The starting design is a nanobody that sits against a patch of helix and loop on a putative ester cyclase from Rhodobacterales, using its framework as well as its CDRs.

Target: MSKRHLVERWFTAIWENNNAAVLAELLHPSVRESNTLDGMPNPHDDFPVLVEAVHRLIGRFSVDILHHMEDGDWTSTFFVLRSDVHGSEQNVSADGIVMMRFIDNQIAELRSRFDAFTFFEQLGQLPEEAMPACLAGQRLTWA

Starting nanobody: EVQLVESGGGLVQAGGSLRLSCVASGIDAEKHLLAWYRQPPGNERDWVATIYREQISYADSVKGRFTVSRDNAKNTLYLQMNSLEPEDTATYYCWDLNSRIWGQGTLVTVSS

Co-folded model of the target and the binder:
């Protein structure tokens, strides 16, 4: 099974289909995840919780691979998450990059960066003009 | 402290059945992703089955013969193995994804 197919199965099974039971099939038991854009305190322990939270926020979604590169045991995949399918409850589009290292066709290391700022901005969860304000040195506050 | 303790292994003839148990402590088995793996003699550990809440997945080699279940009151994971074949001979391990903890393993030997 190609590394490209394994990445596609990761997005389809784990994320799009919210099927956490597939995790042990795809993950090498020694799997490591670096601290990433996902922002969760325990990202390795929290994949099912994170995926479930995204489904609660936007309903169904698709993940499209835009670019995929391989170097030895590593992949680097540029993807877009879109809520443009039957069962979508919001109108969001945000991209990211995931790098994976494979051992015996299983994911042994995973490192991702997702554009969470755009994601939450599109959901209306950030103040108006938040990015320009931050670039100008202003601190965002909650009212 | 997280611990997983497997039991129920033994010697069985081909075509027979065994039920393995994995007693969890230090975690809530109902909320964790738990899996069975097996390591045949001289080989790598292979994934067998996973349970997370009501979601279950099996390796192709055991579908239809093995059934995983969980007893939440006893905080215990089970693997019912039916129609056993000599190729099922292995040490069987319970694994918790959330804590990354393995059990000590229980040996299953299937004689022809």
């Amino acid at each position: 099974m190609s590394k490209r197919h394994l990445v596609e199965r990761w997005f389809t099974a784990i994320w799009e289909n919210n099927n956490a039971a597939v995790l042990a099939e795809l993950l090498h038991p020694s799997v490591r995840e670096s601290n990433t854009l996902d922002g969760m305190p325990n990202p390795h322990d929290d994949f099912p919780v994170l995926v479930e939270a995204v489904h609660r926020l936007i309903g169904r979604f698709s993940v499209d691979i835009l670019h995929h590169m391989e170097d030895g045991d590593w992949t680097s995949t540029f993807f877009v998450l879109r809520s443009d399918v039957h069962g979508s409850e919001q109108n969001v589009s945000a991209d990211g990059i995931v790098m994976m290292r494979f051992i015996d066709n299983q994911i042994a290391e995973l490192r991702s960066r997702f554009d969470a700022f755009t994601f939450f901005e599109q959901l209306g969860q950030l103040p108006e003009e938040a990015m320009p304000a931050c670039l100008a040195g202003q601190r965002l506050t909650w009212a | 402290e997280v611990q997983l303790v497997e039991s129920g292994g033994g010697l069985v003839q081909a075509g027979g059945s065994l039920r393995l148990s994995c007693v969890a402590s230090g975690i809530d088995a109902e909320k964790h992703l738990l899996a069975w793996y097996r390591q045949p003699p001289g080989n790598e550990r292979d994934w067998v089955a996973t349970i997370y809440r009501e979601q279950i997945s099996y390796a192709d080699s055991v579908k239809g013969r093995f059934t995983v279940s969980r007893d939440n009151a006893k905080n215990t994971l089970y693997l019912q193995m039916n129609s056993l074949e000599p190729e099922d001979t292995a040490t069987y391990y319970c694994w918790d994804l959330n804590s990354r903890i393995w059990g000590q393993g229980t040996l299953v030997t299937v004689s022809s």

Residues are numbered sequentially along each chain, not by an antibody scheme. The binder's CDR2 covers target N18 to A21 and forms a salt bridge from R53 to target E52. Framework W47 lies over target A24 and E25, while binder Y37, W95 and W102 gather around target P29. The complexes are all predicted, and each effect on binding comes from a computed assessment of the interface, not from a measurement.

## Trial 1: L33→I and S99→Q

Binder L33, in CDR1, rests against target A20 and L23, while S99, in CDR3, has no consistent partner. Together, L33→I and S99→Q are predicted to improve binding, and both enter the running best. I33 now meets target P48, binder L97 picks up target A24, and Q99 stays free. The differently branched side chain may fit this nonpolar patch better, though the trial cannot divide the credit.

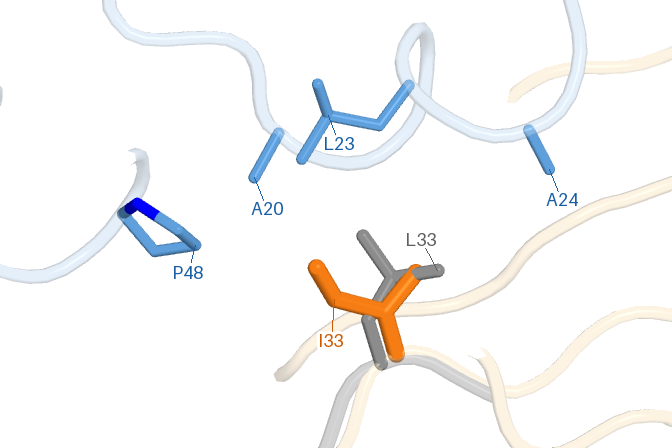
Binder L33→I, with the old side chain gray, the new one orange, and target A20, L23, A24 and P48 blue. In every panel, a dashed line is a polar contact in that particular model; only those that persist from model to model count as bonds in the text.

## Trial 2: I56→K and R100→G

Binder I56 only grazes target A21, whereas R100 lies against target V31 and hydrogen-bonds to its backbone. With I56→K and R100→G, predicted binding is far weaker. The model finds no reliable placement for the nanobody. Losing the arginine side chain is a plausible cause, but the new charge at 56 could also contribute.

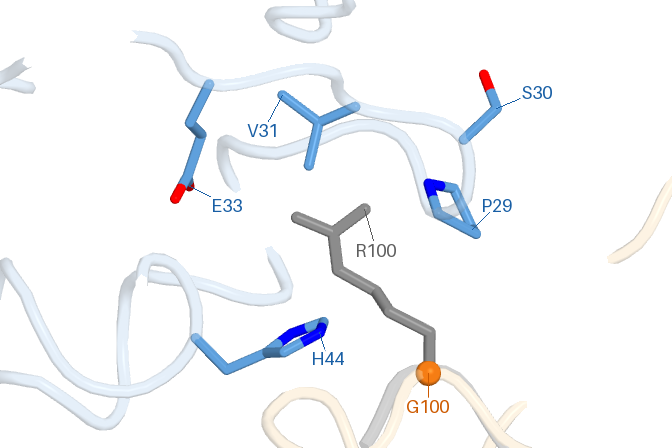
Binder R100→G, superimposed on the earlier pose, near target P29, S30, V31, E33 and H44.

## Trial 3: Y52→L

The mutation Y52→L removes a CDR2 ring that touches target A20 and P48. It is predicted to impair binding severely, and the complex becomes uncertain. Leucine is hydrophobic too, so I suspect the site needs the reach, flat face or hydroxyl of tyrosine.

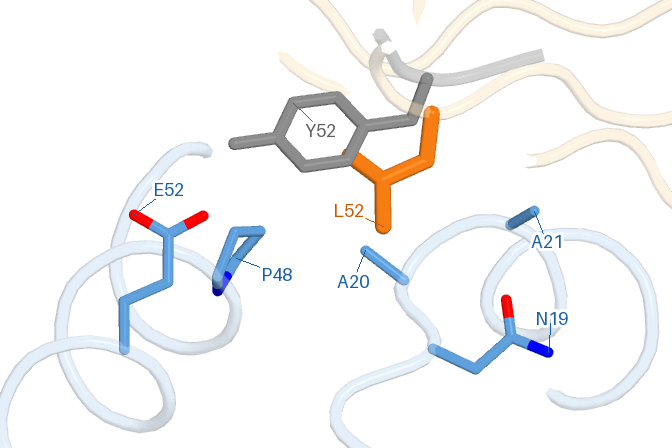
Binder Y52→L, placed on the earlier pose, with target A20, A21, P48 and E52.

## Trial 4: E54→D and I56→F

In CDR2, E54→D shortens an acid with no lasting target contact, and I56→F replaces a side chain that just brushes target A21. The variant is more likely to bind, by the model, and becomes the running best. D54 and F56 engage the target no more than their predecessors, but binder Q55, between them, gains a hydrogen bond to the backbone of target A21. The benefit may therefore come from how the loop is held.

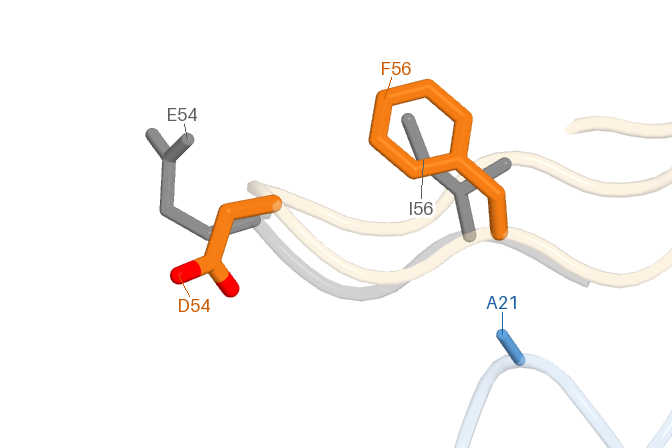
Binder I56→F and E54→D, with target A21.

## Trial 5: Y52→F and R100→G

Y52→F takes the hydroxyl off the binder ring that now leans on target A20, and R100→G removes the side chain at target V31. The pair is predicted to diminish binding greatly. No dependable pose emerges. Since R100→G also appears in trial 2, it could account for the loss, and the value of the hydroxyl remains open.

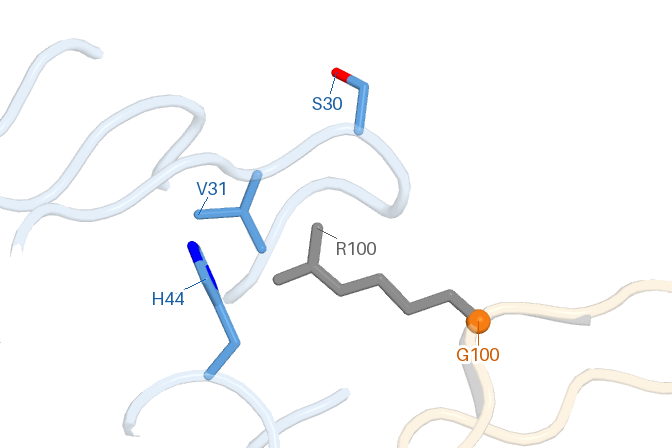
Binder R100→G, overlaid on the earlier pose, beside target S30, V31 and H44.

## Trial 6: Q55→L and R100→Q

Binder Q55 hydrogen-bonds to the backbone of target N18, A20 and A21 and rests on N19, while binder R100 bonds to the backbone of target V31. After Q55→L and R100→Q, the design is far less likely to bind, by the model, which cannot place it with confidence. Leucine has no side-chain donor or acceptor, and glutamine is shorter than arginine and uncharged, so either anchor may have slipped.

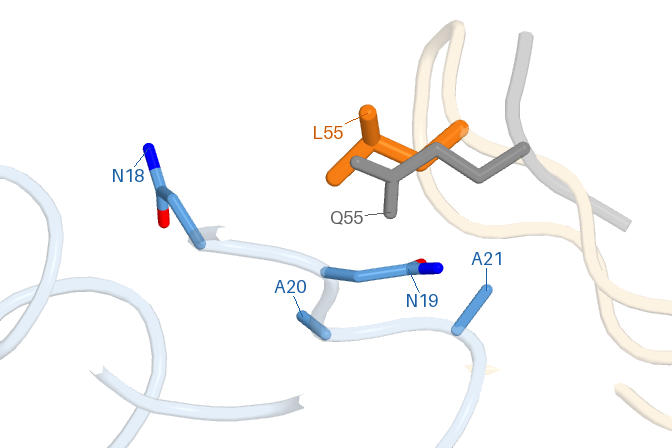
Binder Q55→L beside target N18, N19, A20 and A21.

## Trial 7: Q99→S

Q99→S restores the starting serine at a CDR3 position that has no stable contact with the target. Predicted binding is weaker, so Q99 stays. Serine finds no partner either, and the contacts do not explain the difference. The result does suggest that glutamine contributes to the gain in trial 1.

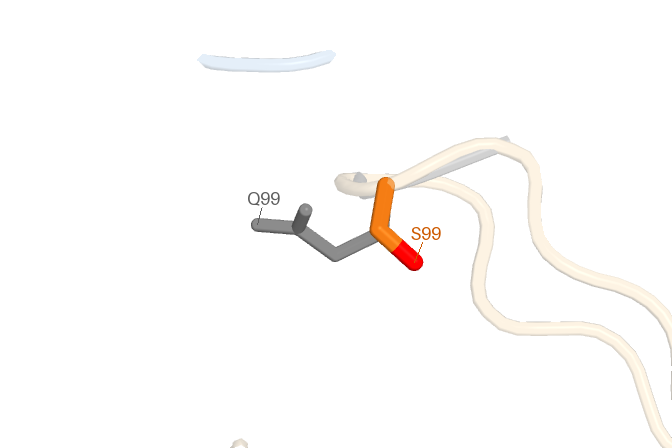
Binder Q99→S, with no target residue near enough to draw.

## Trial 8: Y52→W

Y52→W enlarges the binder's aromatic side chain at target A20. This is predicted to impair binding heavily, leaving no trustworthy pose. An aromatic ring alone is apparently not enough: the indole may be too broad for the space, and it also lacks the tyrosine hydroxyl.

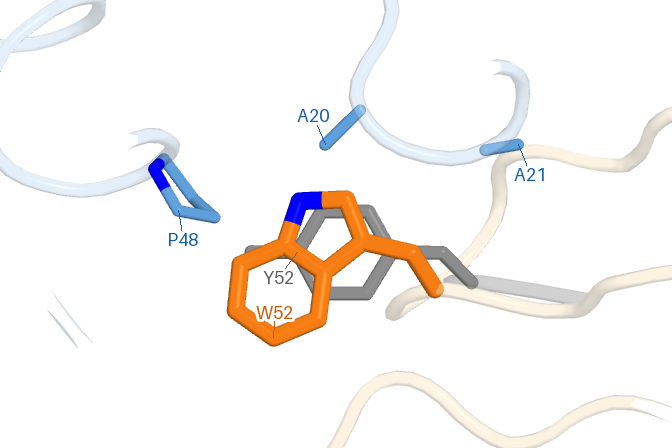
Binder Y52→W with target A20, A21 and P48.

## Trial 9: I33→F and Q55→H

In the running best, I33 only skims target A20, L23 and P48, and Q55 holds the backbone of target N18, A20 and A21. I33→F with Q55→H makes predicted binding much weaker. The docking is too uncertain to read contacts from. Phenylalanine could crowd the helix, and a rigid imidazole may not reproduce the hydrogen bonds of a flexible amide.

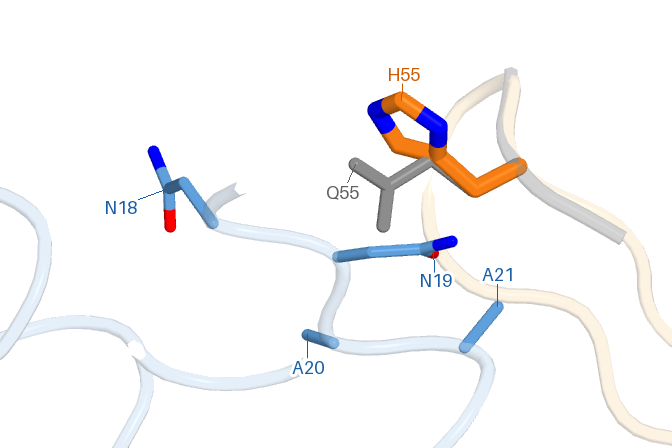
Binder Q55→H, set on the earlier pose, next to target N18 through A21.

## Trial 10: L97→V

L97→V shortens a CDR3 side chain that sits against target L23 and A24. The mutation is predicted to diminish binding sharply, and the nanobody no longer has a well-defined position. Valine branches closer to the backbone and probably cannot reach the hydrophobic surface that leucine covers.

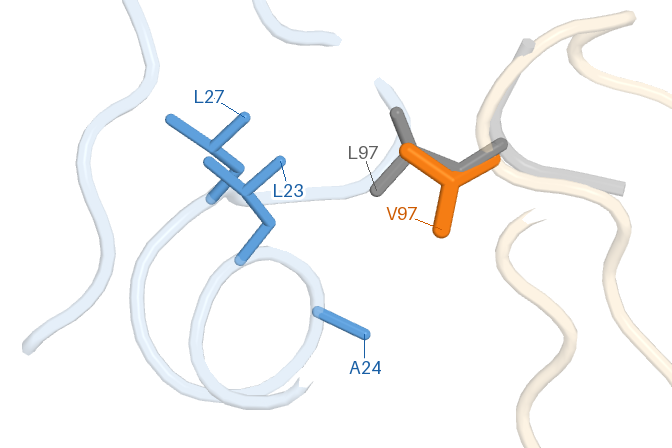
Binder L97→V with target L23, A24 and L27.

## Trial 11: T50→A

T50→A trims a CDR2 residue that contacts target A21 and A24. It is predicted to boost binding greatly and is carried forward.

A50 keeps only target A21, and the surrounding contacts shift. Binder I33 gains target L23, and binder Y52 gains target A21. Binder Y37 trades its hydrogen bond to the backbone of target A24 for one to target Q106, while binder Q55 and S57 let go of target A21. My reading is that a smaller, nonpolar side chain lets this alanine-rich helix settle more comfortably against the nanobody.

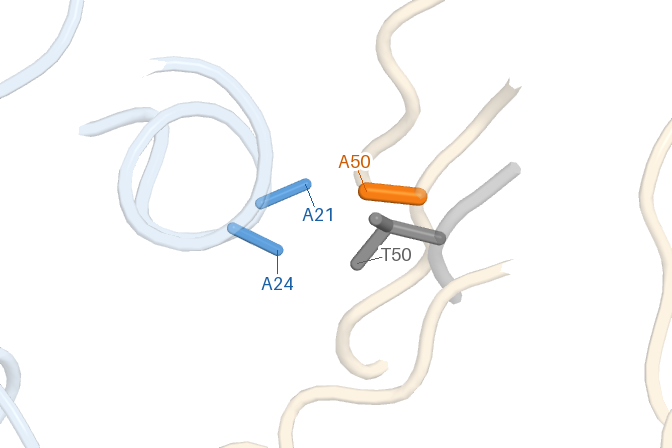
Binder T50→A facing target A21 and A24.

## Trial 12: I33→L and F56→I

I33→L and F56→I both restore starting residues. Binder I33 currently touches target L23, and the backbone of F56 hydrogen-bonds to target N19. By the model, the variant is much less likely to bind.

L33 still meets target L23, but I56 merely brushes target A21. Binder Y37 returns from target Q106 to the A24 backbone, Y52 loses target A21, and S57 exchanges its hydrogen bond to target E25 for contact with A21. The seating gained in trial 11 seems partly undone.

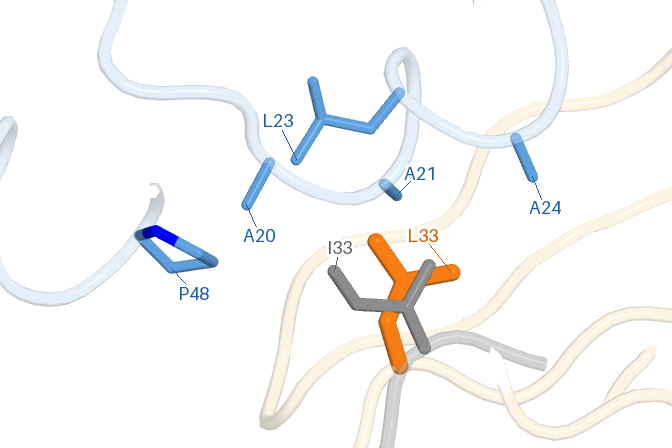
Binder I33→L among target A20, A21, L23, A24 and P48.

## Trial 13: Y52→L and R53→Y

Binder Y52 now spans target A20, A21 and P48, and its neighbour R53 pairs with target E52. Y52→L plus R53→Y is predicted to impair binding drastically, with no convincing complex. Tyrosine cannot keep the salt bridge, but Y52→L is already very costly alone in trial 3, so we cannot tell how much the charge matters.

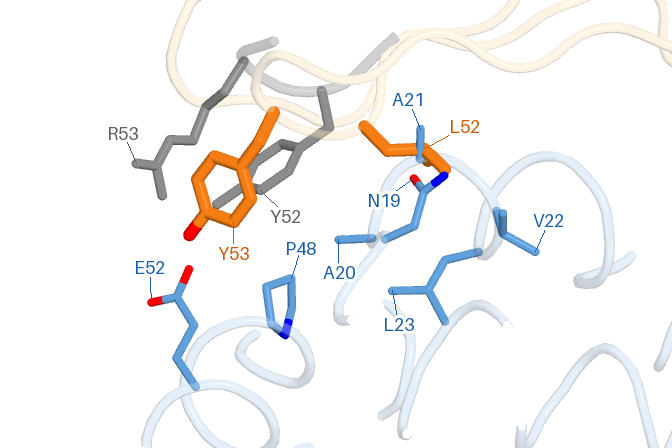
Binder Y52→L and R53→Y, superimposed on the earlier pose, near target A20, A21, P48 and E52.

## Trial 14: Y52→I and S57→N

Y52→I replaces the binder ring over target A20, A21 and P48. S57→N alters a serine that hydrogen-bonds to target R9 and E25 and touches V22. Predicted binding is far weaker, and the pose is unresolved. Isoleucine probably shares leucine's difficulty in standing in for the ring, and the larger asparagine may misalign the polar contacts.

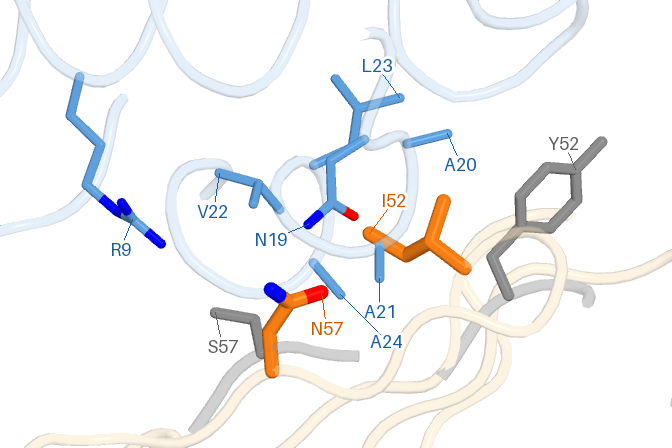
Binder Y52→I and S57→N, placed on the earlier pose, with target R9 and N19 through A24.

## Trial 15: L97→F and R100→G

In CDR3, L97 contacts target L23 and H44, while R100 also leans on H44 and bonds to the backbone of target V31. L97→F with R100→G is predicted to diminish binding substantially. F97 keeps target H44 but moves from L23 to L27, and G100 only grazes target R32. The lost backbone hydrogen bond is a likely factor, though the larger ring may have its own cost.

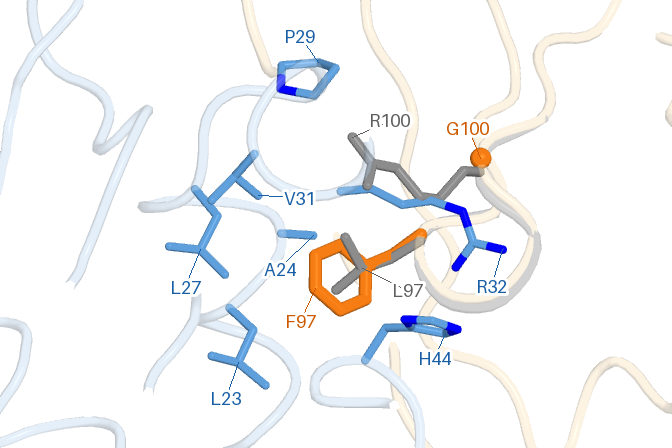
Binder L97→F and R100→G with target L23, L27, V31, R32 and H44.

## Trial 16: I33→F and A50→F

I33→F and A50→F put rings at the binder positions touching target L23 and A21, respectively. The design is far less likely to bind, by the model, and has no reliable orientation on the target. Given the preference for alanine over threonine at 50, the added bulk probably holds the helix away.

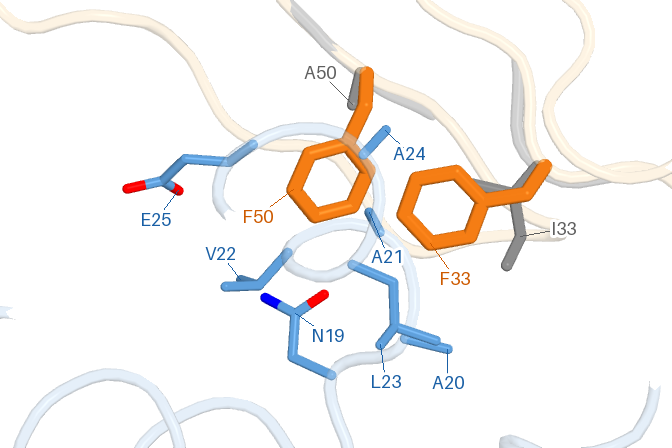
Binder I33→F and A50→F, overlaid on the earlier pose, along target N19 through E25.

## Trial 17: A50→I and Y52→W

Binder A50 and Y52 share target A21, with the tyrosine also covering A20 and P48. With A50→I and Y52→W, predicted binding is much weaker. The model settles on no clear arrangement. Both mutations could crowd the same stretch of helix, but tryptophan alone is damaging in trial 8, so the isoleucine's share is unknown.

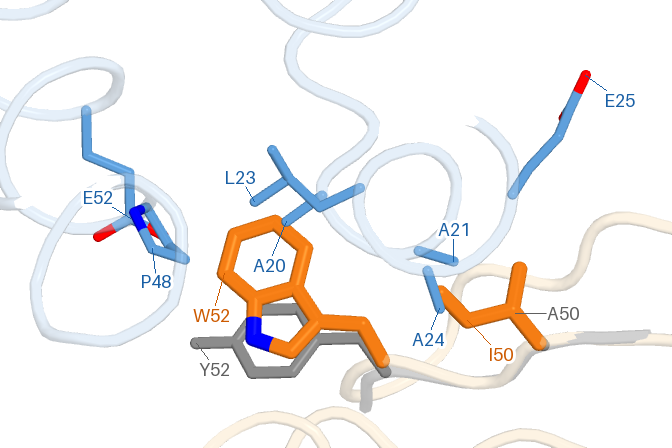
Binder Y52→W and A50→I, set on the earlier pose, near target A20, A21, A24 and P48.

## Trial 18: I33→L

I33→L changes only the branching of the binder side chain against target L23. It is predicted to impair binding severely. L33 keeps that contact, but binder Y37 loses target Q106, A50 loses target A21, and F56 loses its backbone bond to target N19. Binder Q55 and S57 regain target A21. Isoleucine's shape appears to support the seating of the wider interface, and this reversion could by itself account for trial 12.

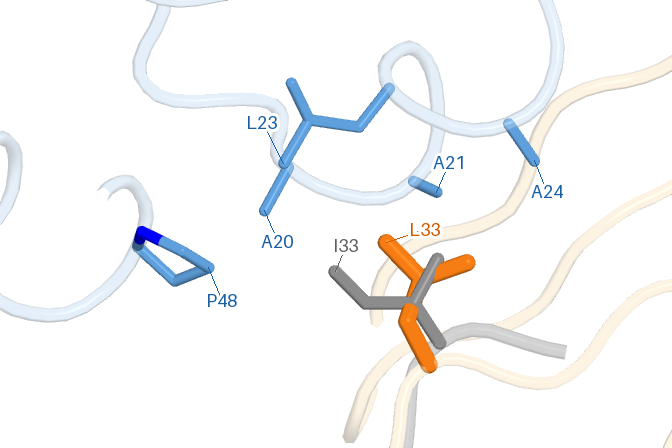
Binder I33→L beside target A20, A21, L23, A24 and P48.

## The best design and what the target favors

The best design comes from trial 11 and carries L33→I, T50→A, E54→D, I56→F and S99→Q. Its interface is modelled with confidence, and its predicted binding is far stronger than that of the starting design.

Final nanobody: EVQLVESGGGLVQAGGSLRLSCVASGIDAEKHILAWYRQPPGNERDWVAAIYRDQFSYADSVKGRFTVSRDNAKNTLYLQMNSLEPEDTATYYCWDLNQRIWGQGTLVTVSS

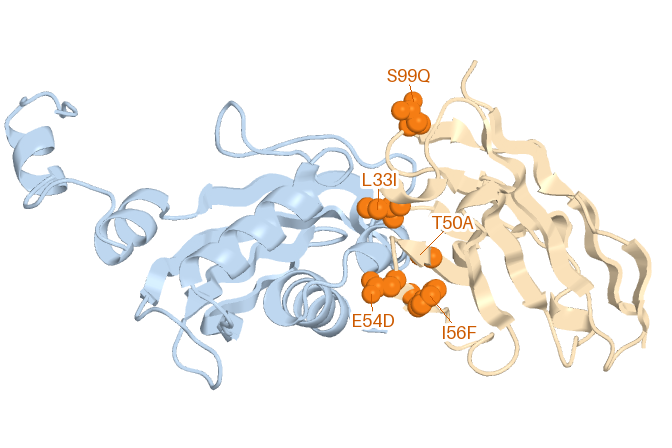
The final complex, with the target pale blue, the binder pale orange, and side chains that differ from the start as orange spheres.

The predictions favor a close fit to the target helix from A20 to E25. On the binder, that means a small alanine at 50, isoleucine rather than leucine at 33, tyrosine at 52, and the reach of leucine at 97. Framework W47 on that helix and the aromatics around target P29 complete the packing, though they are never varied.

Polar binder side chains secure the edges: Q55 at the backbone of target N18 and A20, S57 at target R9 and E25, R53 at target E52, and R100 at the backbone of target V31. Each is mutated only alongside another residue, so the case for keeping any one of them is less direct. The predictions also favor Q99 and the D54 and F56 pair, although these side chains make little contact.

What the predictions argue against is adding bulk at binder positions 33 and 50, replacing Y52 with an aliphatic residue or a larger ring, shortening L97, and giving up the side chains that hydrogen-bond to the target's backbone.